# Tuning a nanobody against a DUF4279 domain-containing protein

The target was a DUF4279 domain-containing protein from Actinomycetes.

Target sequence: MRTAATFRLHGPPAEVTRRLGVRPSTATDSLWCLTSPPSDSELAVHLTRLLDVLEPHRAALWELAEAGHPADWFCLVASHATEHAVELDRRLLGRLLTLPGELLLDVCGDERD

Starting nanobody: QVQLQESGGGLVQAGGSLRLSCAASGSTFGIMAMGWYRQAPGKQRELVAVILLELEIYADSVKGRFTISRDNAKNTVYLQMDSLRPEDTAVYYCNAAQALGRIRRYWGQGTQVTVSS

Predicted structure:
Amino acid sequence: MRTAATFRLHGPPAEVTRRLGVRPSTATDSLWCLTSPPSDSELAVHLTRLLDVLEPHRAALWELAEAGHPADWFCLVASHATEHAVELDRRLLGRLLTLPGELLLDVCGDERD
Amino acid sequence: QVQLQESGGGLVQAGGSLRLSCAASGSTFGIMAMGWYRQAPGKQRELVAVILLELEIYADSVKGRFTISRDNAKNTVYLQMDSLRPEDTAVYYCNAAQALGRIRRYWGQGTQVTVSS
């Protein structure tokens, strides 16, 4: 099972970088992205890595979100299995709740039917 | 709505190469992951490759032989298939995940790849 997570902020990447103080791993004209690269680790490992980087910037993240720069957490879970287990414990969920953005899971695998 | 159109399939000899393309059109803003699945007759549809931004994930059966890539300006994903084997024979489907507050998933119609021995 391969997993990855990307934290996204909508807005001009140069402005987001300046206001947040964190460089993106990748960007488009209107999207600032910080990505934990794919691995065989559980999704929680990627989210923890992103939280470690982003939590020191909590106030700036909420200012950006409230100023019209929506955030989300795009998570990829990919495997050959038709069934997947994804575990996110209460401590991790509590950390996520302190930052803006919806948790979005894209689960990719072989089809059962 | 997003429409996906595959192209580049065909008949090829074992050891040969093909390049598949999938162009996304319509309301394409927010497309994050794009990828390829394949389905052989009488088998389940299986994941071949997924690309998310610059991140590439491959099925073990194709690793080292297939390369997924993406041209964001054209909203197009590619699958370069090298060292093709008869067991790669399948209908190949393009897939896209669009994230705009929620995830929506789109599929292409499929393109046939046939590898003769």

All structures and binding effects here were computed rather than measured, so they may be mistaken.

## 1. Positions 30 and 52

The first candidate combined G to N at position 30 in CDR1 with L to Y at position 52 in CDR2, and it was a better predicted binder. L52 had rested on the target's F74 and L76. Tyrosine kept that hydrophobic contact, reached target A4 and hydrogen-bonded to T6, which a leucine side chain cannot do. N30 only grazed the target, so Y52 looked the likelier contributor, though the swaps were not separated. Both entered the baseline.

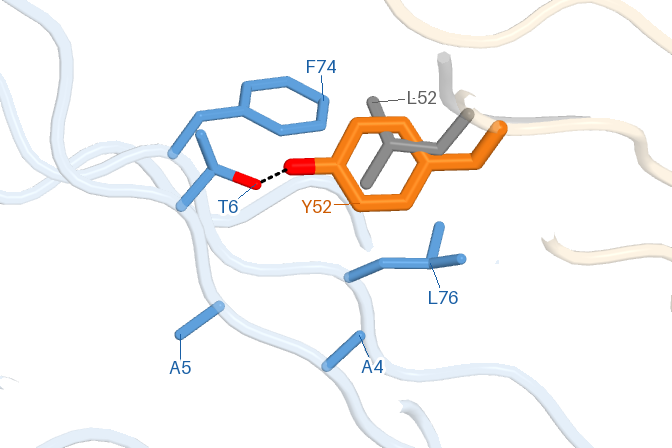
L to Y at position 52, with the old side chain gray, the new one orange, and target residues including A4, T6, F74 and L76 blue. Only one of the repeated predictions is pictured each time, with dashes for its possible hydrogen bonds; the description keeps to bonds found in a majority of the models.

## 2. Positions 30, 57 and 101

With N to D at position 30, I to F at position 57 and G to T at position 101, predicted binding was essentially unchanged. F57 kept isoleucine's contact with target R2 and extended to A78, S79 and H80, while the other swaps sat at the fringe. Binder M32 meanwhile left target R8 and F74, so gains and losses may have cancelled. The baseline stood.

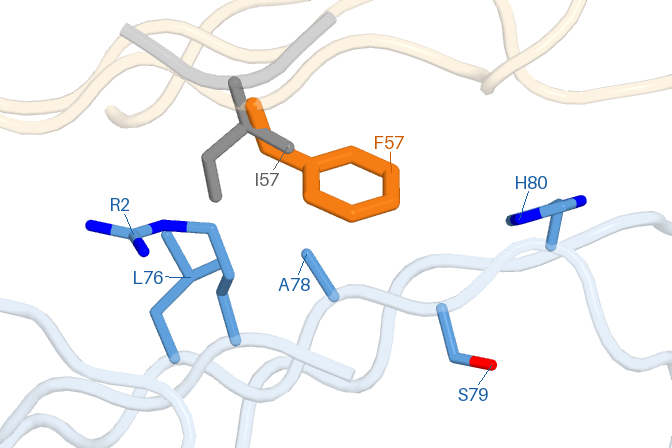
I to F at position 57, beside target R2, A78, S79 and H80.

## 3. Positions 52 and 53

Swapping Y to M at position 52 and L to Q at position 53 was predicted to impair binding. Methionine still covered target F74 and L76 but gave up A4 and the hydrogen bond to T6. Q53 gained a hydrogen bond to target T26 and a contact with C33, apparently too little to compensate. Neither swap was kept.

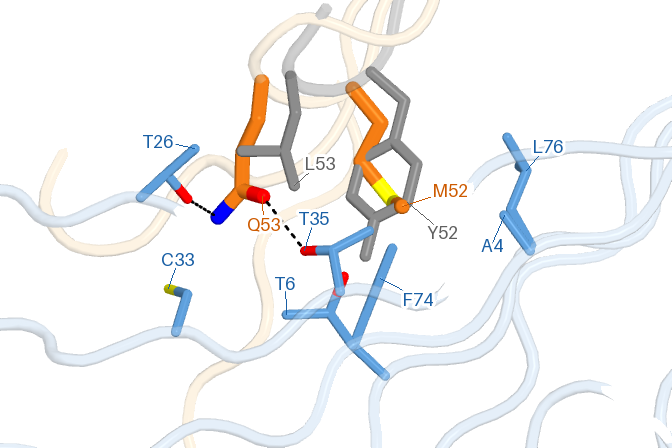
Y to M at position 52 and L to Q at position 53, with target T6, T26, C33, F74 and L76.

## 4. Position 52

On its own, Y to Q at position 52 came out far behind in the prediction and was dropped. Of tyrosine's target partners, glutamine retained only F74, losing A4, L76 and the bond to T6. A flexible, polar amide was apparently no substitute for a broad ring on this largely hydrophobic patch of strands.

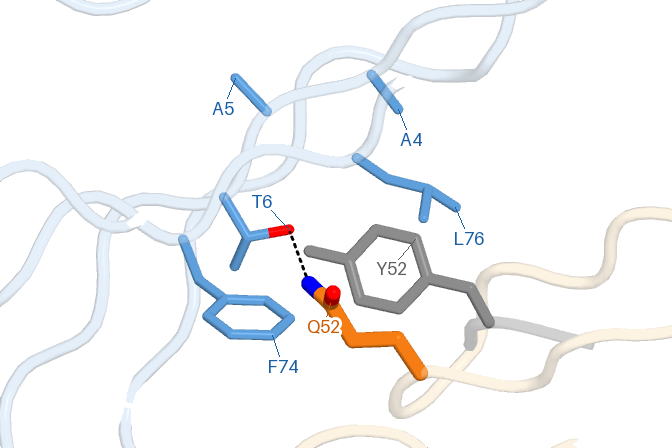
Y to Q at position 52, near target A4, T6, F74 and L76.

## 5. Position 32

The candidate with M to L at position 32 in CDR1 was a poorer predicted binder. Both side chains lay against target R8 and F74, so the contacts did not explain the difference. Unbranched methionine may simply have fitted the space more easily, and it stayed.

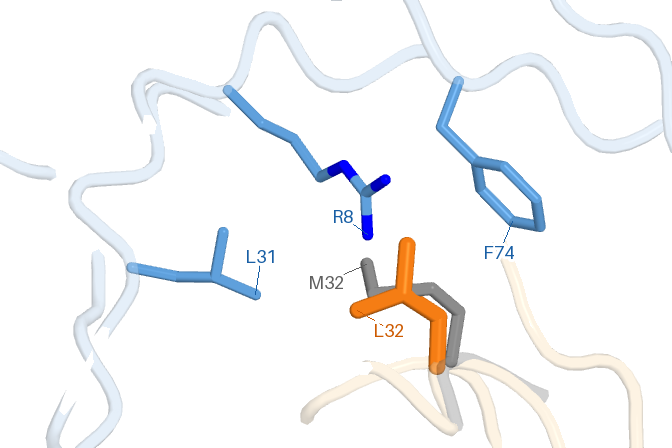
M to L at position 32, with target R8, L31 and F74.

## 6. Position 55

Changing L to F at position 55 in CDR2 was predicted to improve binding. Leucine had touched target P38, whereas phenylalanine spread across T35, P37 and P38. Aromatic faces often sit well against proline rings, a plausible reason for the gain. Elsewhere, binder I31, A33 and L47 picked up contacts while M32 and Y52 lost some. F55 joined the baseline.

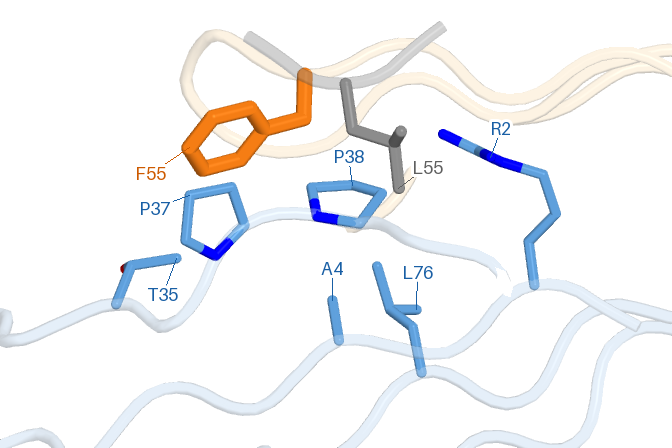
L to F at position 55, alongside target T35, P37 and P38.

## 7. Position 31

Next came I to F at position 31 in CDR1, which left predicted binding about level. Isoleucine had leaned on the target's T28 and L31, and phenylalanine exchanged T28 for H10. The larger side chain seemed to relocate the contact without improving it, and the baseline kept I31.

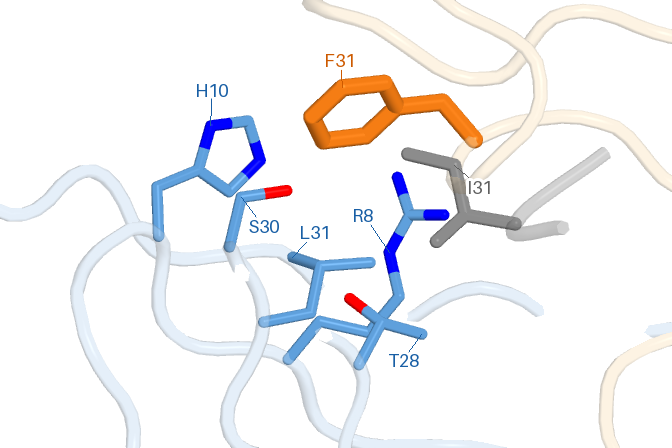
I to F at position 31, among target H10, T28 and L31.

## 8. Positions 55 and 57

Together, F to I at position 55 and I to L at position 57 were expected to hurt. I55 held target T35 and P38 but no longer reached P37, and L57 traded target A78 for L76. Losing the ring against the prolines was a plausible cause, although this pair alone could not establish it. Both swaps were discarded.

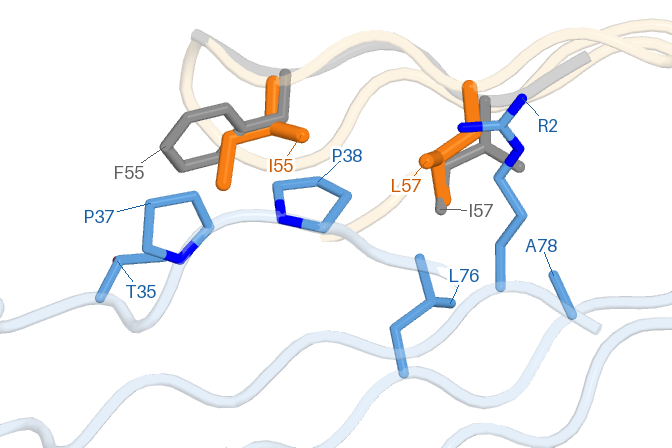
F to I at position 55 and I to L at position 57, with target R2, P37, P38, L76 and A78.

## 9. Positions 52, 55 and 57

This candidate carried Y to V at position 52, F to W at position 55 and I to W at position 57. Predicted binding was sharply reduced. Valine still touched target F74 and L76 but lacked tyrosine's hydrogen bond, which in this baseline went to target R8. W55 exchanged target P37 for A4, and W57 left P38 while reaching S79 and H80. The added bulk may have fitted poorly or failed to offset the missing tyrosine. Nothing was carried forward.

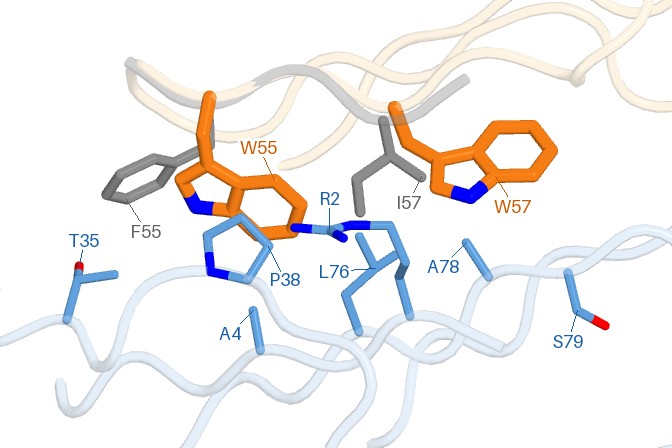
F to W at position 55 and I to W at position 57, near target R2, A4, T35, P38 and S79.

## 10. Positions 31, 55 and 105

Combining I to Y at position 31, F to Y at position 55 and R to I at position 105 gave a much poorer predicted binder. The nanobody could not be placed reliably on the target, so its new contacts were unknown. R105 in CDR3 had formed a salt bridge with target D106, which isoleucine cannot make. That was a reasonable suspect, but either tyrosine could have contributed. The baseline was retained.

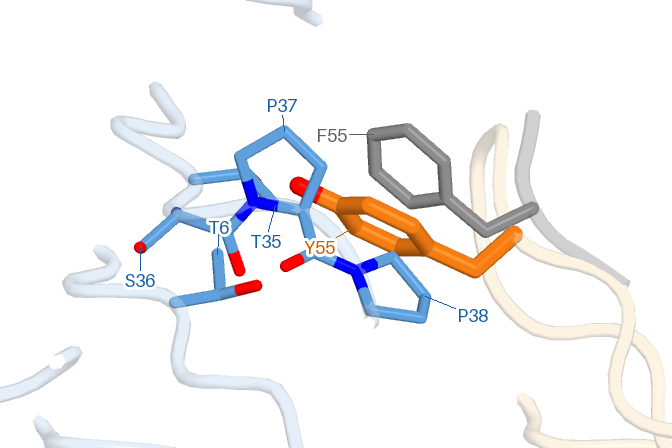
F to Y at position 55, laid onto the earlier design's pose beside target T35, P37 and P38.

## 11. Position 55

The single swap F to D at position 55 came out behind in the prediction. Aspartate touched target P38 but lost T35 and P37. A short, charged side chain offers prolines little nonpolar surface and is costly to remove from water, which probably explained the decline. F55 remained.

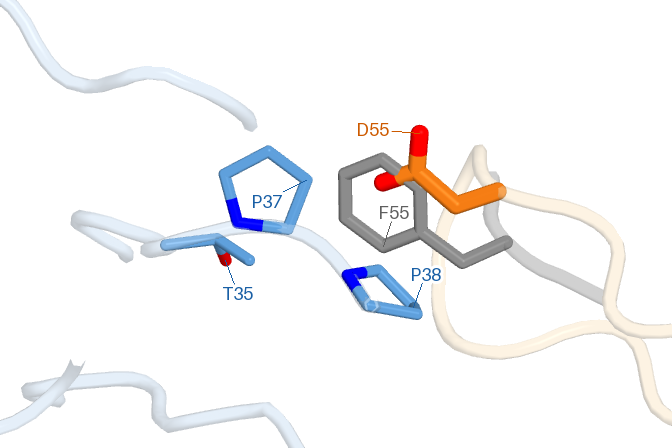
F to D at position 55, with target T35, P37 and P38.

## 12. Position 101

In CDR3, G to N at position 101 made no appreciable difference to predicted binding. Glycine had only brushed target L104, and asparagine found no lasting partner, suggesting that this position contributed little to the interface. The swap was not adopted.

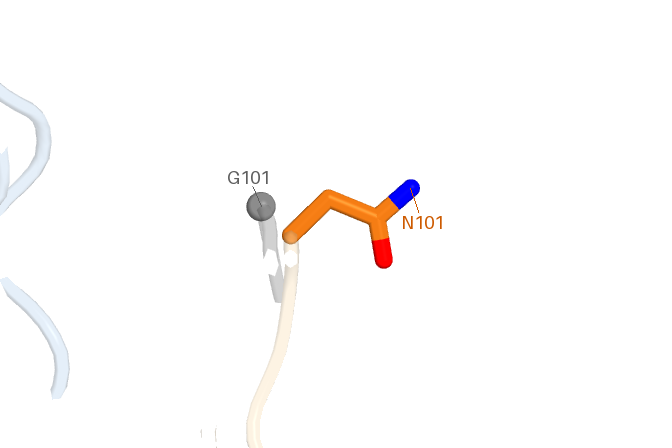
G to N at position 101, with no target residue close enough to draw.

## 13. Positions 53, 55 and 99

The swaps L to M at position 53, F to V at position 55 and A to W at position 99 were expected to hurt considerably. M53 moved from target T26 to T28, and V55 lost T35 and P37. A99 had nestled against target F74 while making a backbone hydrogen bond to R8. Tryptophan did neither and lay on target E102 and L104, perhaps because it was too large for alanine's spot. The damage could not be assigned to one swap, and all were dropped.

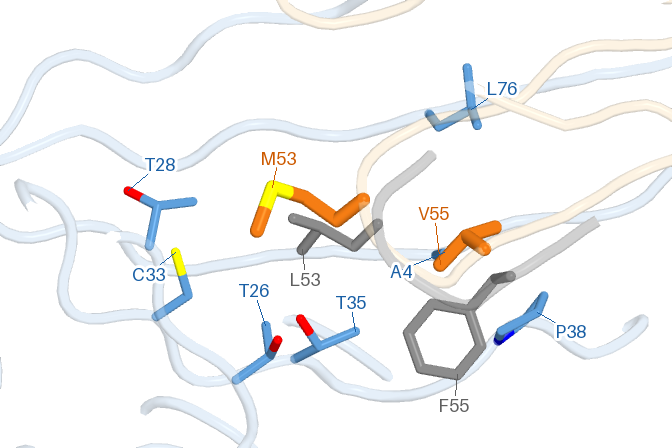
F to V at position 55 and L to M at position 53, near target T26, T28, C33, T35 and P38.

## 14. Position 33

Predicted binding was reduced by A to F at position 33 in CDR1. Alanine had touched target F74, but phenylalanine met L76 instead, and the nanobody shifted on the target. That movement suggested too little room for a ring here. The baseline kept A33.

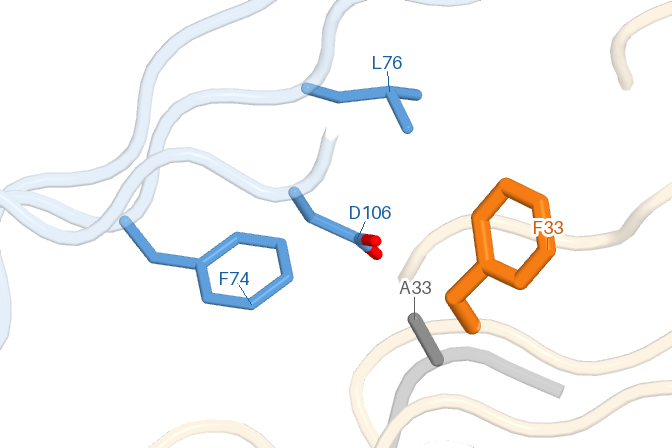
A to F at position 33, beside target F74, L76 and D106.

## 15. Position 57

Tested alone, I to L at position 57 came out roughly even in the prediction and was not kept. Leucine held target R2 and P38 while letting go of A78, which seemed dispensable. This result also pointed to the swap at position 55 as the main liability in candidate 8.

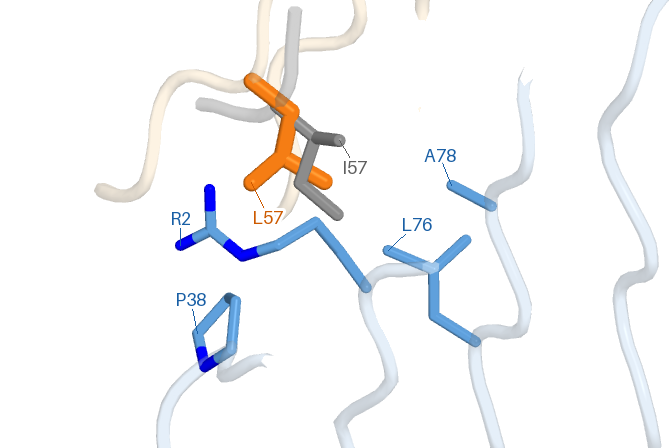
I to L at position 57, with target R2, P38, L76 and A78.

## 16. Position 52

Swapping Y to I at position 52 was predicted to impair binding. Isoleucine preserved the contacts with target F74 and L76 but lost the hydrogen bond to R8. The penalty was milder than glutamine's had been on the earlier baseline, suggesting that hydrophobic coverage supplied part of tyrosine's value, and its reach and hydrogen bonding the rest. Y52 stayed.

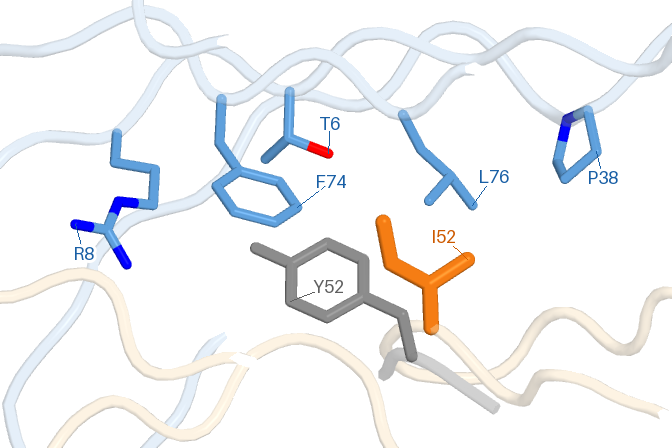
Y to I at position 52, near target T6, R8, F74 and L76.

## 17. Positions 31, 33 and 99

With I to Y at position 31, A to Y at position 33 and A to F at position 99, the candidate fell far behind in the prediction. Y31 gained a hydrogen bond to target S30, but neither Y33 nor F99 kept alanine's contact with target F74. Backbone hydrogen bonds from binder position 99 to target R8 and from binder L47 to target D110 also disappeared. Crowding at the former alanines was a likely cause, and the baseline stood.

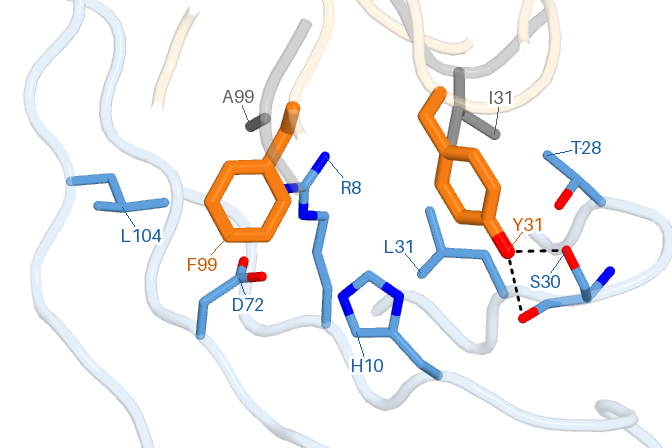
A to F at position 99 and I to Y at position 31, with target R8, H10, S30, L31, D72 and L104.

## 18. Positions 33, 53 and 54

This candidate brought together A to V at position 33, L to E at position 53 and E to R at position 54. Predicted binding was improved. Valine stayed on target F74, unlike the rings tried there. E53 kept leucine's contact with target T26 and exchanged C33 for T35, to which it hydrogen-bonded, a natural pairing for a carboxylate and a threonine. E54 had skimmed target T26, while R54 had no stable partner. No swap was isolated, and all three were kept.

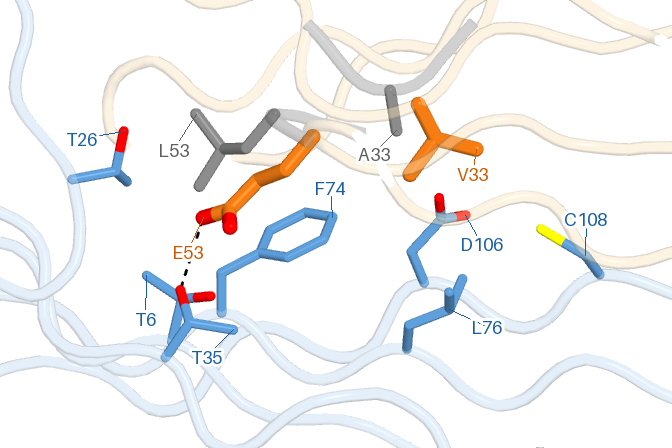
L to E at position 53 and A to V at position 33, beside target T26, T35 and F74.

## What the predictions favor

Candidate 18 was the best overall, a far better predicted binder than the starting nanobody, with a confidently modelled interface. It carried N30, V33, Y52, E53, R54 and F55.

Final nanobody: QVQLQESGGGLVQAGGSLRLSCAASGSTFNIMVMGWYRQAPGKQRELVAVIYERFEIYADSVKGRFTISRDNAKNTVYLQMDSLRPEDTAVYYCNAAQALGRIRRYWGQGTQVTVSS

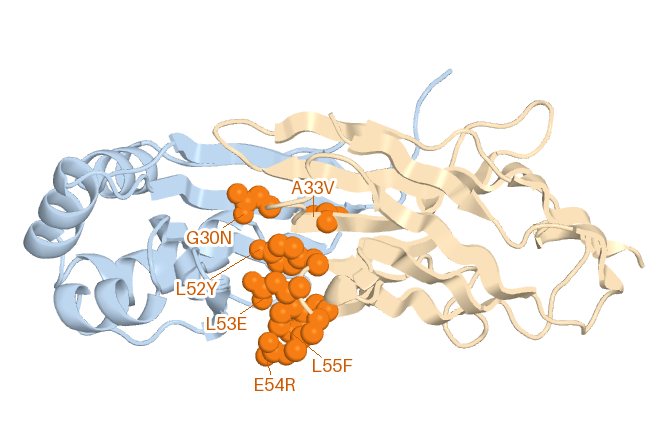
The whole final complex, with the target pale blue, the binder pale orange and side chains that differ from the start as orange spheres.

The predictions favor a binder that covers the target's F74 and L76 and adds polar contacts around them. In CDR2, that means tyrosine at 52, combining a ring with a hydrogen bond, and phenylalanine at 55 against target P37 and P38. Position 57 tolerated isoleucine, leucine or phenylalanine near target R2. Glutamate at 53 suited the target's threonines, though it was tested only in combination.

Around target F74, the favored binder residues are methionine at 32, alanine or valine at 33, and alanine at 99. The final design also retained binder I103 against target F74 and the L104 to D106 strand, the salt bridge from binder R105 to target D106, and backbone hydrogen bonds from framework R45 and L47 to target E111 and D110. These were never tested individually.

The predictions argue against replacing Y52, putting smaller or charged residues at 55, and forcing rings into 33 or, less certainly, 99. Swaps at the fringe, such as those tested alone at 31 and 101, offered no predicted benefit.